# Design review: a minibinder for a Flavobacterium PQQ-like protein

The target is a PQQ-like domain-containing protein from Flavobacterium, possibly a single domain of it.

Target sequence: MKKIIIFILVISFSCKNRKEKLEYLICKDSVQYWNYEWPRERANYHGFTFSFDKNGKVTKYSFSKVKNKRWIFSDIPDTSIYRWEITNDSILIVMGTKKKIIRYTEDTIYAIDIESNENVYYTRVKGNLHIEKFPKIKIIKDDSLTGKKVDIKPLNI

The site spans strands and loops of the target, including R42, Y45, parts of S62 to F73, and the stretch from F134 to D142. It offers a mix of aromatic, aliphatic and charged side chains.

The 76-residue starting binder: MTPEEVAELLKKVLKDNGGIEVEVKEEGDEFLVRARRVPDQKPTNIVIVEKSEIEKFYDAIQNVAAEDIRAIFGLN

Predicted structure:
Amino acid sequence: MKKIIIFILVISFSCKNRKEKLEYLICKDSVQYWNYEWPRERANYHGFTFSFDKNGKVTKYSFSKVKNKRWIFSDIPDTSIYRWEITNDSILIVMGTKKKIIRYTEDTIYAIDIESNENVYYTRVKGNLHIEKFPKIKIIKDDSLTGKKVDIKPLNI
Amino acid sequence: MTPEEVAELLKKVLKDNGGIEVEVKEEGDEFLVRARRVPDQKPTNIVIVEKSEIEKFYDAIQNVAAEDIRAIFGLN
Repeated sequence: MKKIIIFILVISFSCKNRKEKLEYLICKDSVQYWNYEWPRERANYHGFTFSFDKNGKVTKYSFSKVKNKRWIFSDIPDTSIYRWEITNDSILIVMGTKKKIIRYTEDTIYAIDIESNENVYYTRVKGNLHIEKFPKIKIIKDDSLTGKKVDIKPLNI
Repeated sequence: MTPEEVAELLKKVLKDNGGIEVEVKEEGDEFLVRARRVPDQKPTNIVIVEKSEIEKFYDAIQNVAAEDIRAIFGLN
């Protein structure tokens, strides 16, 4: 009985420590911003910035590298989508996307997108950010992959 | 601003080699906007902008990367 309890405790601490270490890397303070870098065919001027908070909330911003400006997309009703977590096997899950973390430094996370098998990067944003207020818009997606449809009359096409 | 003015700007902003169709419908206090690649291949997003916000929207789409505007419309 003692050996089984000790073994369970060791496994629990080991998993918790690794997960906590990765969580701390991603979000040390209340909120941490990371640029999502896409290597293929990019002019290095466009992308996304994500904010990660300690409570597992994530926000996605459009990012123009040339203008150094970021906006928030309009309201999306399903809050369960705006989450991030780290699995015990070092998978970073961001808004349902799964990235296997390969290696990292203090300011860079190197990962593989599990679905596309492509290399991706997250680079830490240093300092404070200004977020532009994108005008109030609503977005209806035909296939509802990004959120629930709003009951709004469709375009007459 | 008129629906036609919004449509023409979006065509310019969203233009690529494939061509873009933009449709704008005025409904009550809102504009309903859709952009499609030509030839149309897939469903795209309907973007709804309050008339009171249309000037900010016009300014934003002029000063924001076209790729981000395409993402809003589901053109990526």

All structures and effects described here come from computation, and none from experiment. Each variant is made from the best design so far, called the reference, and compared with it. Substitutions always refer to the binder.

## The binder's strands and second helix

E23F/L32Y places aromatic rings on the first two strands of the starting design, which has no reliable pose from which to read contacts. Predicted binding is unchanged. The variant has no dependable placement either, and the start remains the reference.

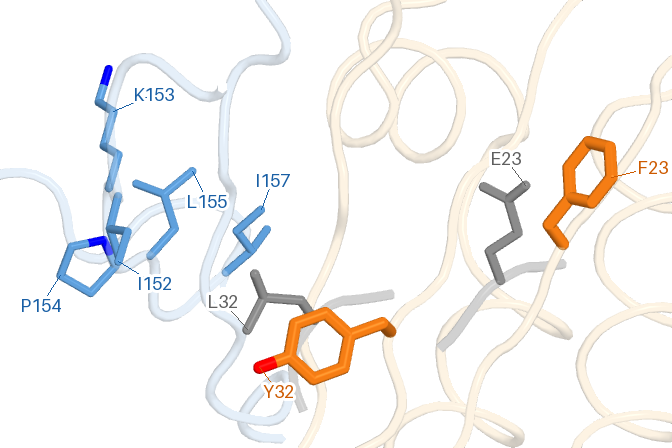
L32Y and E23F with target I152, K153, P154, L155 and I157; old side chains are gray, new ones orange and target residues blue. The close-ups each come from a single predicted structure, whose polar contacts are dashed; the text goes by what most predictions agree on, which may be fewer bonds.

N63E puts a negative charge on the second helix, replacing an asparagine with no assignable partner. Predicted affinity increases, and this variant becomes the reference. The binder now takes a defined pose, with E63 forming salt bridges to target K67 and K69 and resting against target W71. Pairing a carboxylate with two lysines probably helps locate the helix.

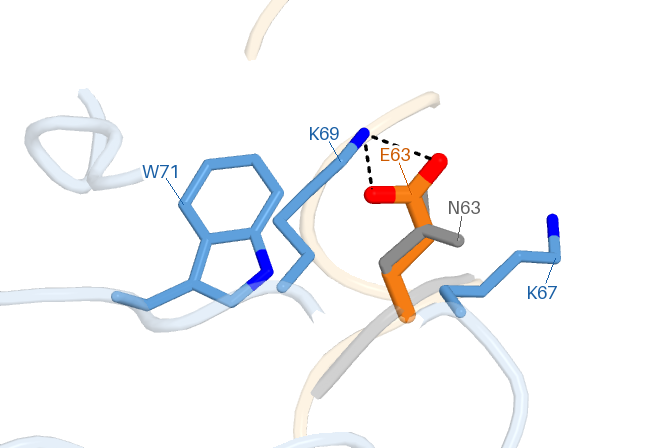
N63E with target K67, K69 and W71, the old binder overlaid on the new pose.

I46V shortens a third-strand residue whose backbone hydrogen-bonds to that of target I140. Predicted affinity is about the same, so I46 stays. Valine keeps the bond, as expected for a contact that does not use the side chain.

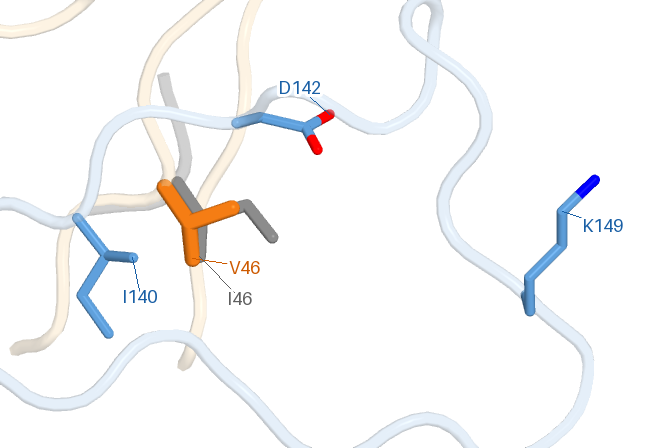
I46V with target I140, D142 and K149.

F57S removes a second-helix ring that lies against target F134 and I137. Predicted binding is much weaker. The binder loses its defined pose, probably because a small polar serine cannot cover this hydrophobic patch.

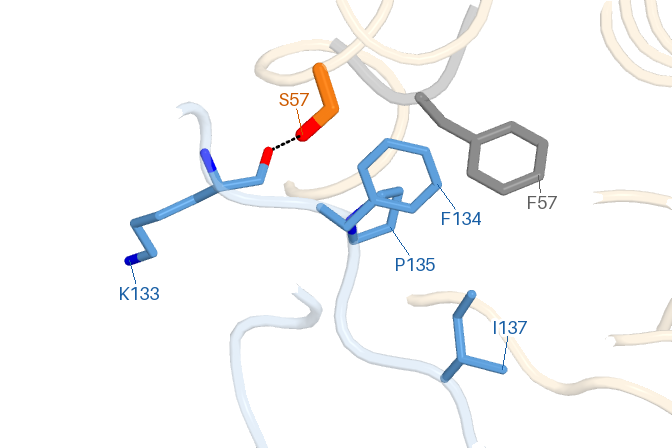
F57S with target K133, F134, P135 and I137.

## The second helix and surrounding positions

P43L/A65S alters two binder loops: P43 grazes target D142 and S144, while A65 sits against target H46. Predicted affinity decreases. No reliable pose remains. Leucine may suit the polar surroundings poorly, or serine may weaken a nonpolar contact, but the effects cannot be separated.

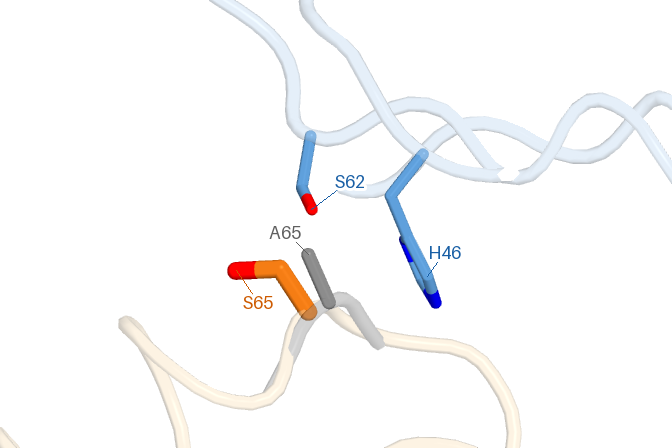
A65S with target H46 and S62.

A60L/A65T enlarges two alanines, the first touching target W71, F134 and P135, the second target H46. Predicted binding is reduced, and the binder's placement becomes uncertain. Binder position 60 may lack room for leucine, although threonine could also be responsible.

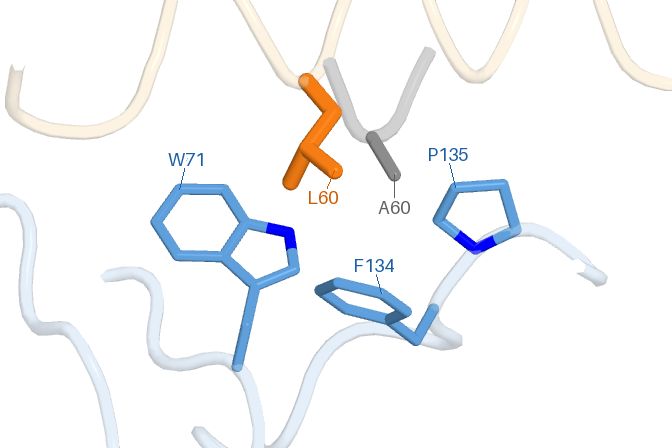
A60L with target W71, F134 and P135.

K56E/F57L changes neighbors on the second helix, where the lysine meets target P135 and the phenylalanine meets target F134 and I137. Predicted affinity is lower, with no trustworthy pose. Leucine may cover the patch less fully than a ring, and the charge reversal may carry its own cost.

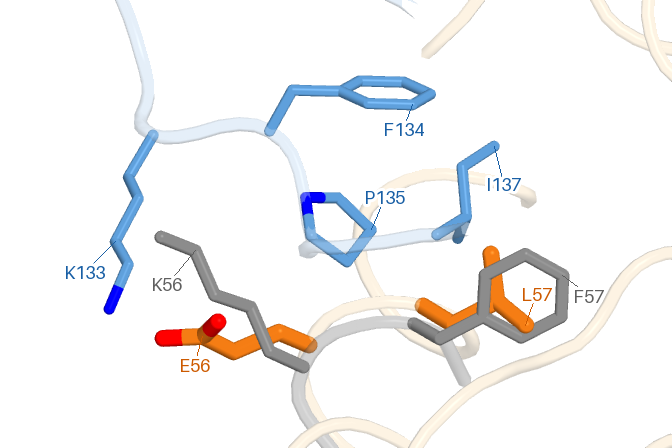
F57L and K56E with target K133, F134, P135 and I137.

R37Y replaces a second-strand arginine that has no consistent target contact. Predicted binding is essentially unchanged, and the reference stands. Tyrosine finds no partner either. Elsewhere, binder R34 reaches target D142 and binder E67 forms a salt bridge with target R42, without a net benefit.

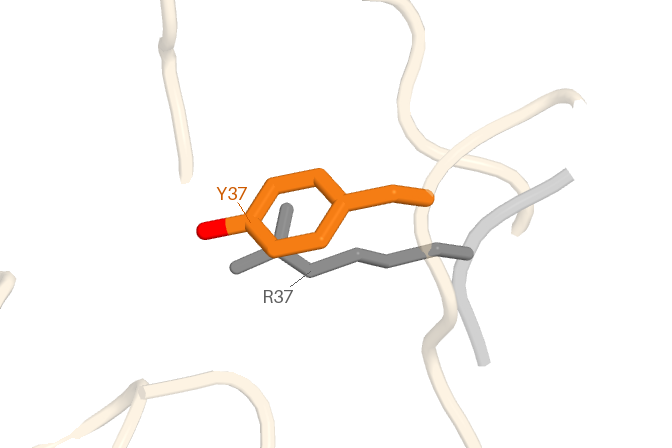
R37Y, with no target residue near enough to draw.

E55K/A65P reverses a second-helix charge that has no regular partner and replaces the loop alanine beside target H46. Predicted affinity increases greatly, and both substitutions join N63E in the reference. Binder P65 now nestles against target F63, S64 and W71, while binder A60 gives up its contact with W71 and binder K55 stays unengaged. Proline plausibly stiffens the loop and offers a nonpolar ring to the aromatics, though its contribution is not isolated from the charge change.

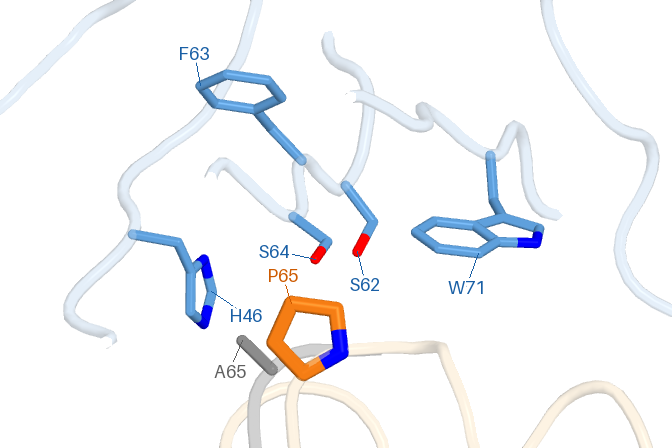
A65P with target H46, S62, F63, S64 and W71.

## The hydrophobic face and the sheet behind it

V33I/S52K changes a second-strand and a second-helix residue, neither in sustained contact with the target. Predicted binding is greatly reduced, and the pose is no longer defined. Interface contacts do not explain this result.

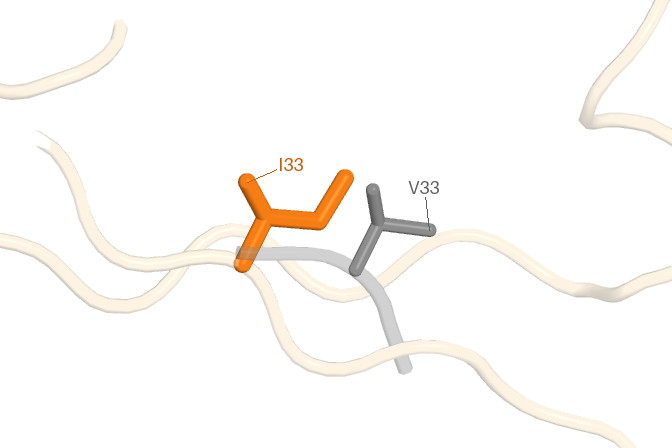
V33I, with no target residue near enough to draw.

T44R/A60E adds two charges, at a loop threonine that brushes target I140 and D142 and at the alanine facing target F134 and P135. Predicted affinity decreases sharply, and the binder cannot be placed reliably. Burying glutamate against nonpolar rings is a likely cost. This fits a preference for a small residue at binder position 60, although arginine may share the blame.

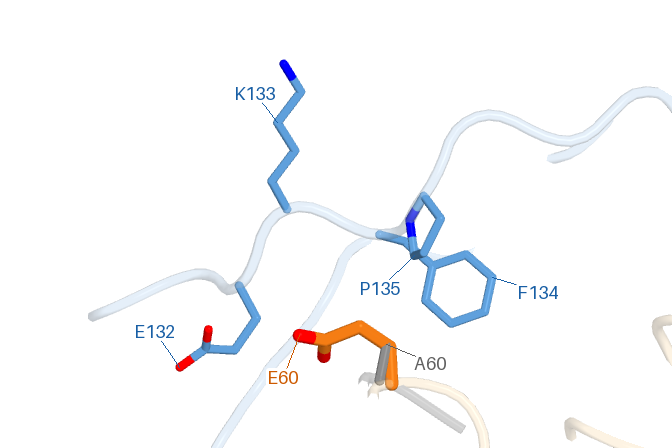
A60E with target E132, K133, F134 and P135.

V24M/P43Y replaces a first-strand valine without a stable target partner and the proline at the edge of target D142. Predicted binding is far weaker, with no settled pose. As with leucine, a bulky, largely nonpolar residue at binder position 43 may be a poor neighbor for aspartate, but methionine could instead disturb the fold.

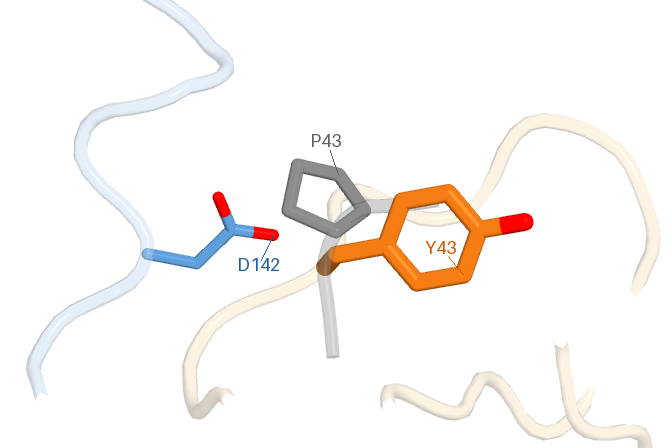
P43Y with target D142.

E30V/V64A changes a second-strand glutamate that skims target K138 and trims a loop valine lying against target W71 and F134. Predicted affinity is much lower. Neither new residue holds a target contact, although binder L32 gains one with target I152 and binder D68 with target F73. Lost packing against the two aromatics seems the likeliest cause, with a contribution from E30V possible.

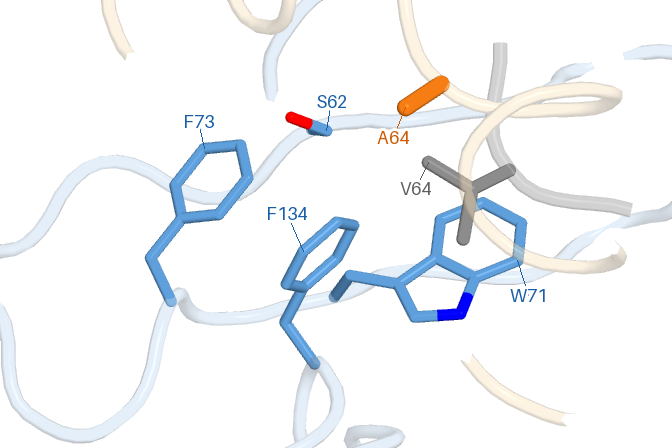
V64A with target S62, W71, F73 and F134.

V49L/F57I enlarges a third-strand valine in marginal contact with target K136 and I137, and replaces the ring spanning target F134, P135 and I137. Predicted binding is weaker. Binder L49 meets target I137, but binder I57 retains only target P135. Binder E63 also loses its packing against target K69, while binder E67 picks up target H46. The shrunken footprint at position 57 again suggests that an aliphatic side chain cannot stand in for phenylalanine.

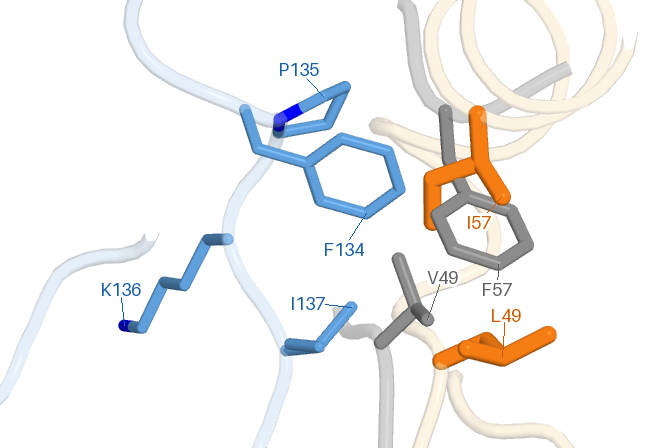
F57I and V49L with target F134, P135, K136 and I137.

## The rim and the binder's loops

K25I makes a first-strand position hydrophobic, where lysine has no lasting target contact. Predicted affinity decreases substantially. The isoleucine touches target I152, binder Q62 gains a backbone hydrogen bond with target K67, and binder E67 meets target H46. These gains do not explain the loss, though they may reflect a shift to a less favorable pose.

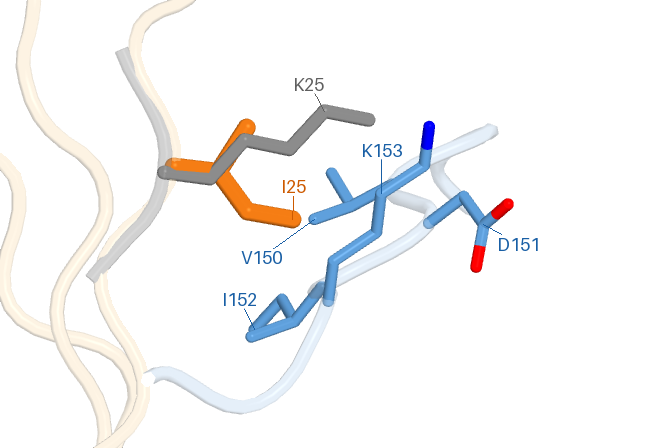
K25I with target V150, D151, I152 and K153, the old binder overlaid on the new pose.

L32E/P43K puts charges in place of a second-strand leucine with no regular target partner and the proline that grazes target D142. Predicted binding is improved, and both substitutions enter the reference. Binder K43 makes fuller contact with target D142, while binder E32 remains unengaged. Lysine plausibly suits this acidic neighbor better than leucine or tyrosine does, but it forms no modelled salt bridge, and neither substitution is tested alone.

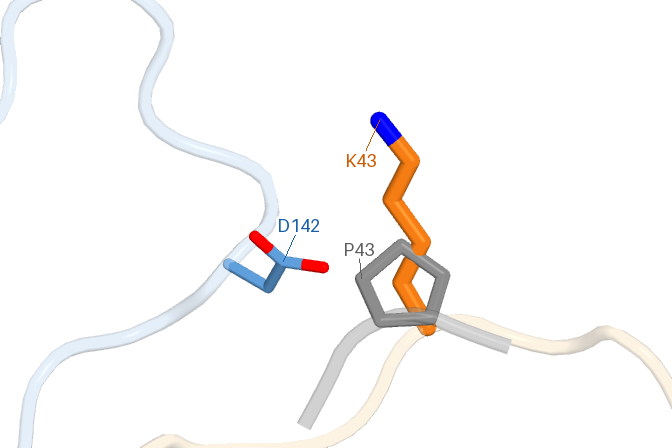
P43K with target D142.

E23F, now on its own, replaces a first-strand glutamate that has no persistent target contact. Predicted affinity holds about level, so E23 stays. The ring also finds no partner, which probably accounts for the lack of effect.

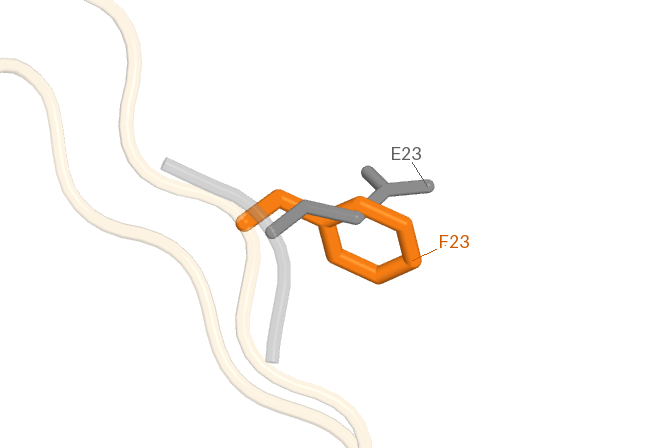
E23F, with no target residue near enough to draw.

R37Y returns on the current reference, where the arginine still has no consistent target partner. Predicted binding is much weaker, and the pose becomes unreliable. Contacts offer no explanation, but the contrast with the earlier neutral result shows that tolerance need not carry over between backgrounds.

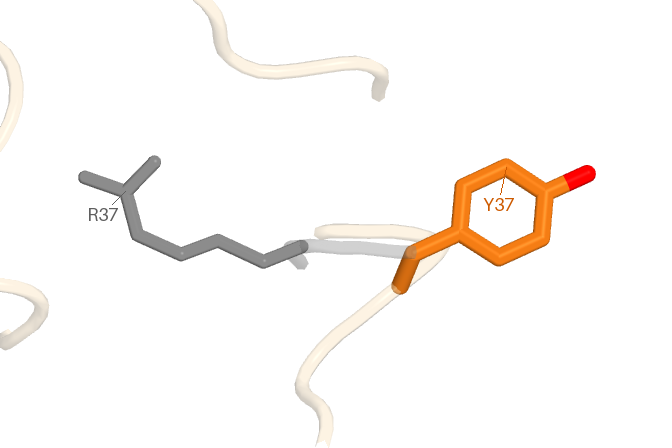
R37Y overlaid on the earlier design's pose, with no target residue near enough to draw.

K56S/V64Y shortens the lysine beside target P135 and enlarges the valine against target W71 and F134. Predicted affinity is far lower, and no dependable pose emerges. Taken with the alanine variant, this suggests that binder position 64 needs an intermediate size, although loss of the lysine contact may also matter.

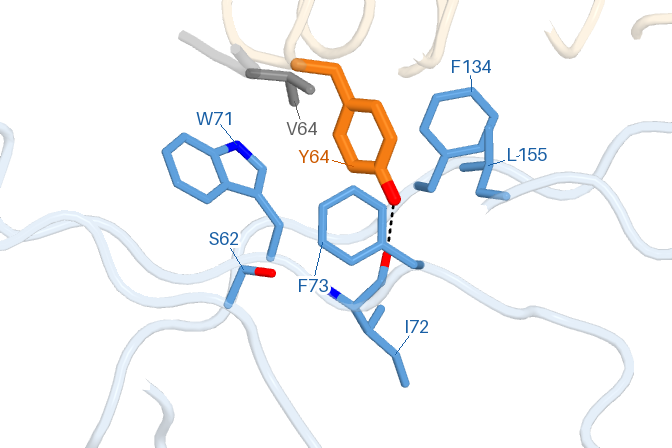
V64Y with target S62, W71, I72, F73, F134 and L155.

## The whole interface

The best design carries L32E/P43K/E55K/N63E/A65P. Its predicted binding is far stronger than that of the start, and its interface is modelled with confidence.

Final sequence: MTPEEVAELLKKVLKDNGGIEVEVKEEGDEFEVRARRVPDQKKTNIVIVEKSEIKKFYDAIQEVPAEDIRAIFGLN

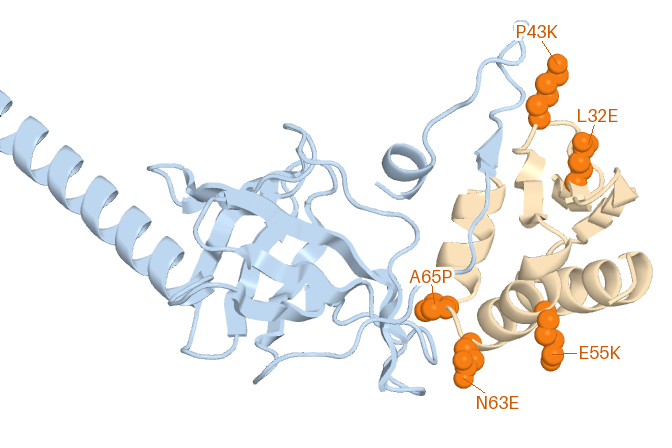
The final complex, with the target pale blue, the binder pale orange and side chains that differ from the start as orange spheres.

The predictions favor a closely fitted hydrophobic face over target W71, F134, P135 and I137. Phenylalanine at binder position 57 has the clearest support, since serine alone and both paired aliphatic replacements lower predicted affinity. Paired variants also point toward a small alanine at binder position 60, a medium-sized valine at 64 and lysine at 56. Binder I69 and I72 extend this face but are untested.

Around that face, the predictions favor glutamate at binder position 63, which keeps its salt bridge to target K69. With less certain individual credit, they favor proline at 65 against target F63 and S64, and lysine at 43 beside target D142. Binder I46 and I48 pair through their backbones with target I140 and K138, respectively, and valine serves equally well at 46. Binder R34 and E67 add salt bridges to target D142 and R42, and binder D68 hydrogen-bonds to target S62.

The predictions argue against removing the ring at binder position 57, adding bulk or charge at 60, resizing 64, or placing large hydrophobic residues at 43 or hydroxyl side chains at 65. They also favor keeping binder K25 and R37, whose replacement can sharply reduce predicted binding even though neither has a consistent partner on the target.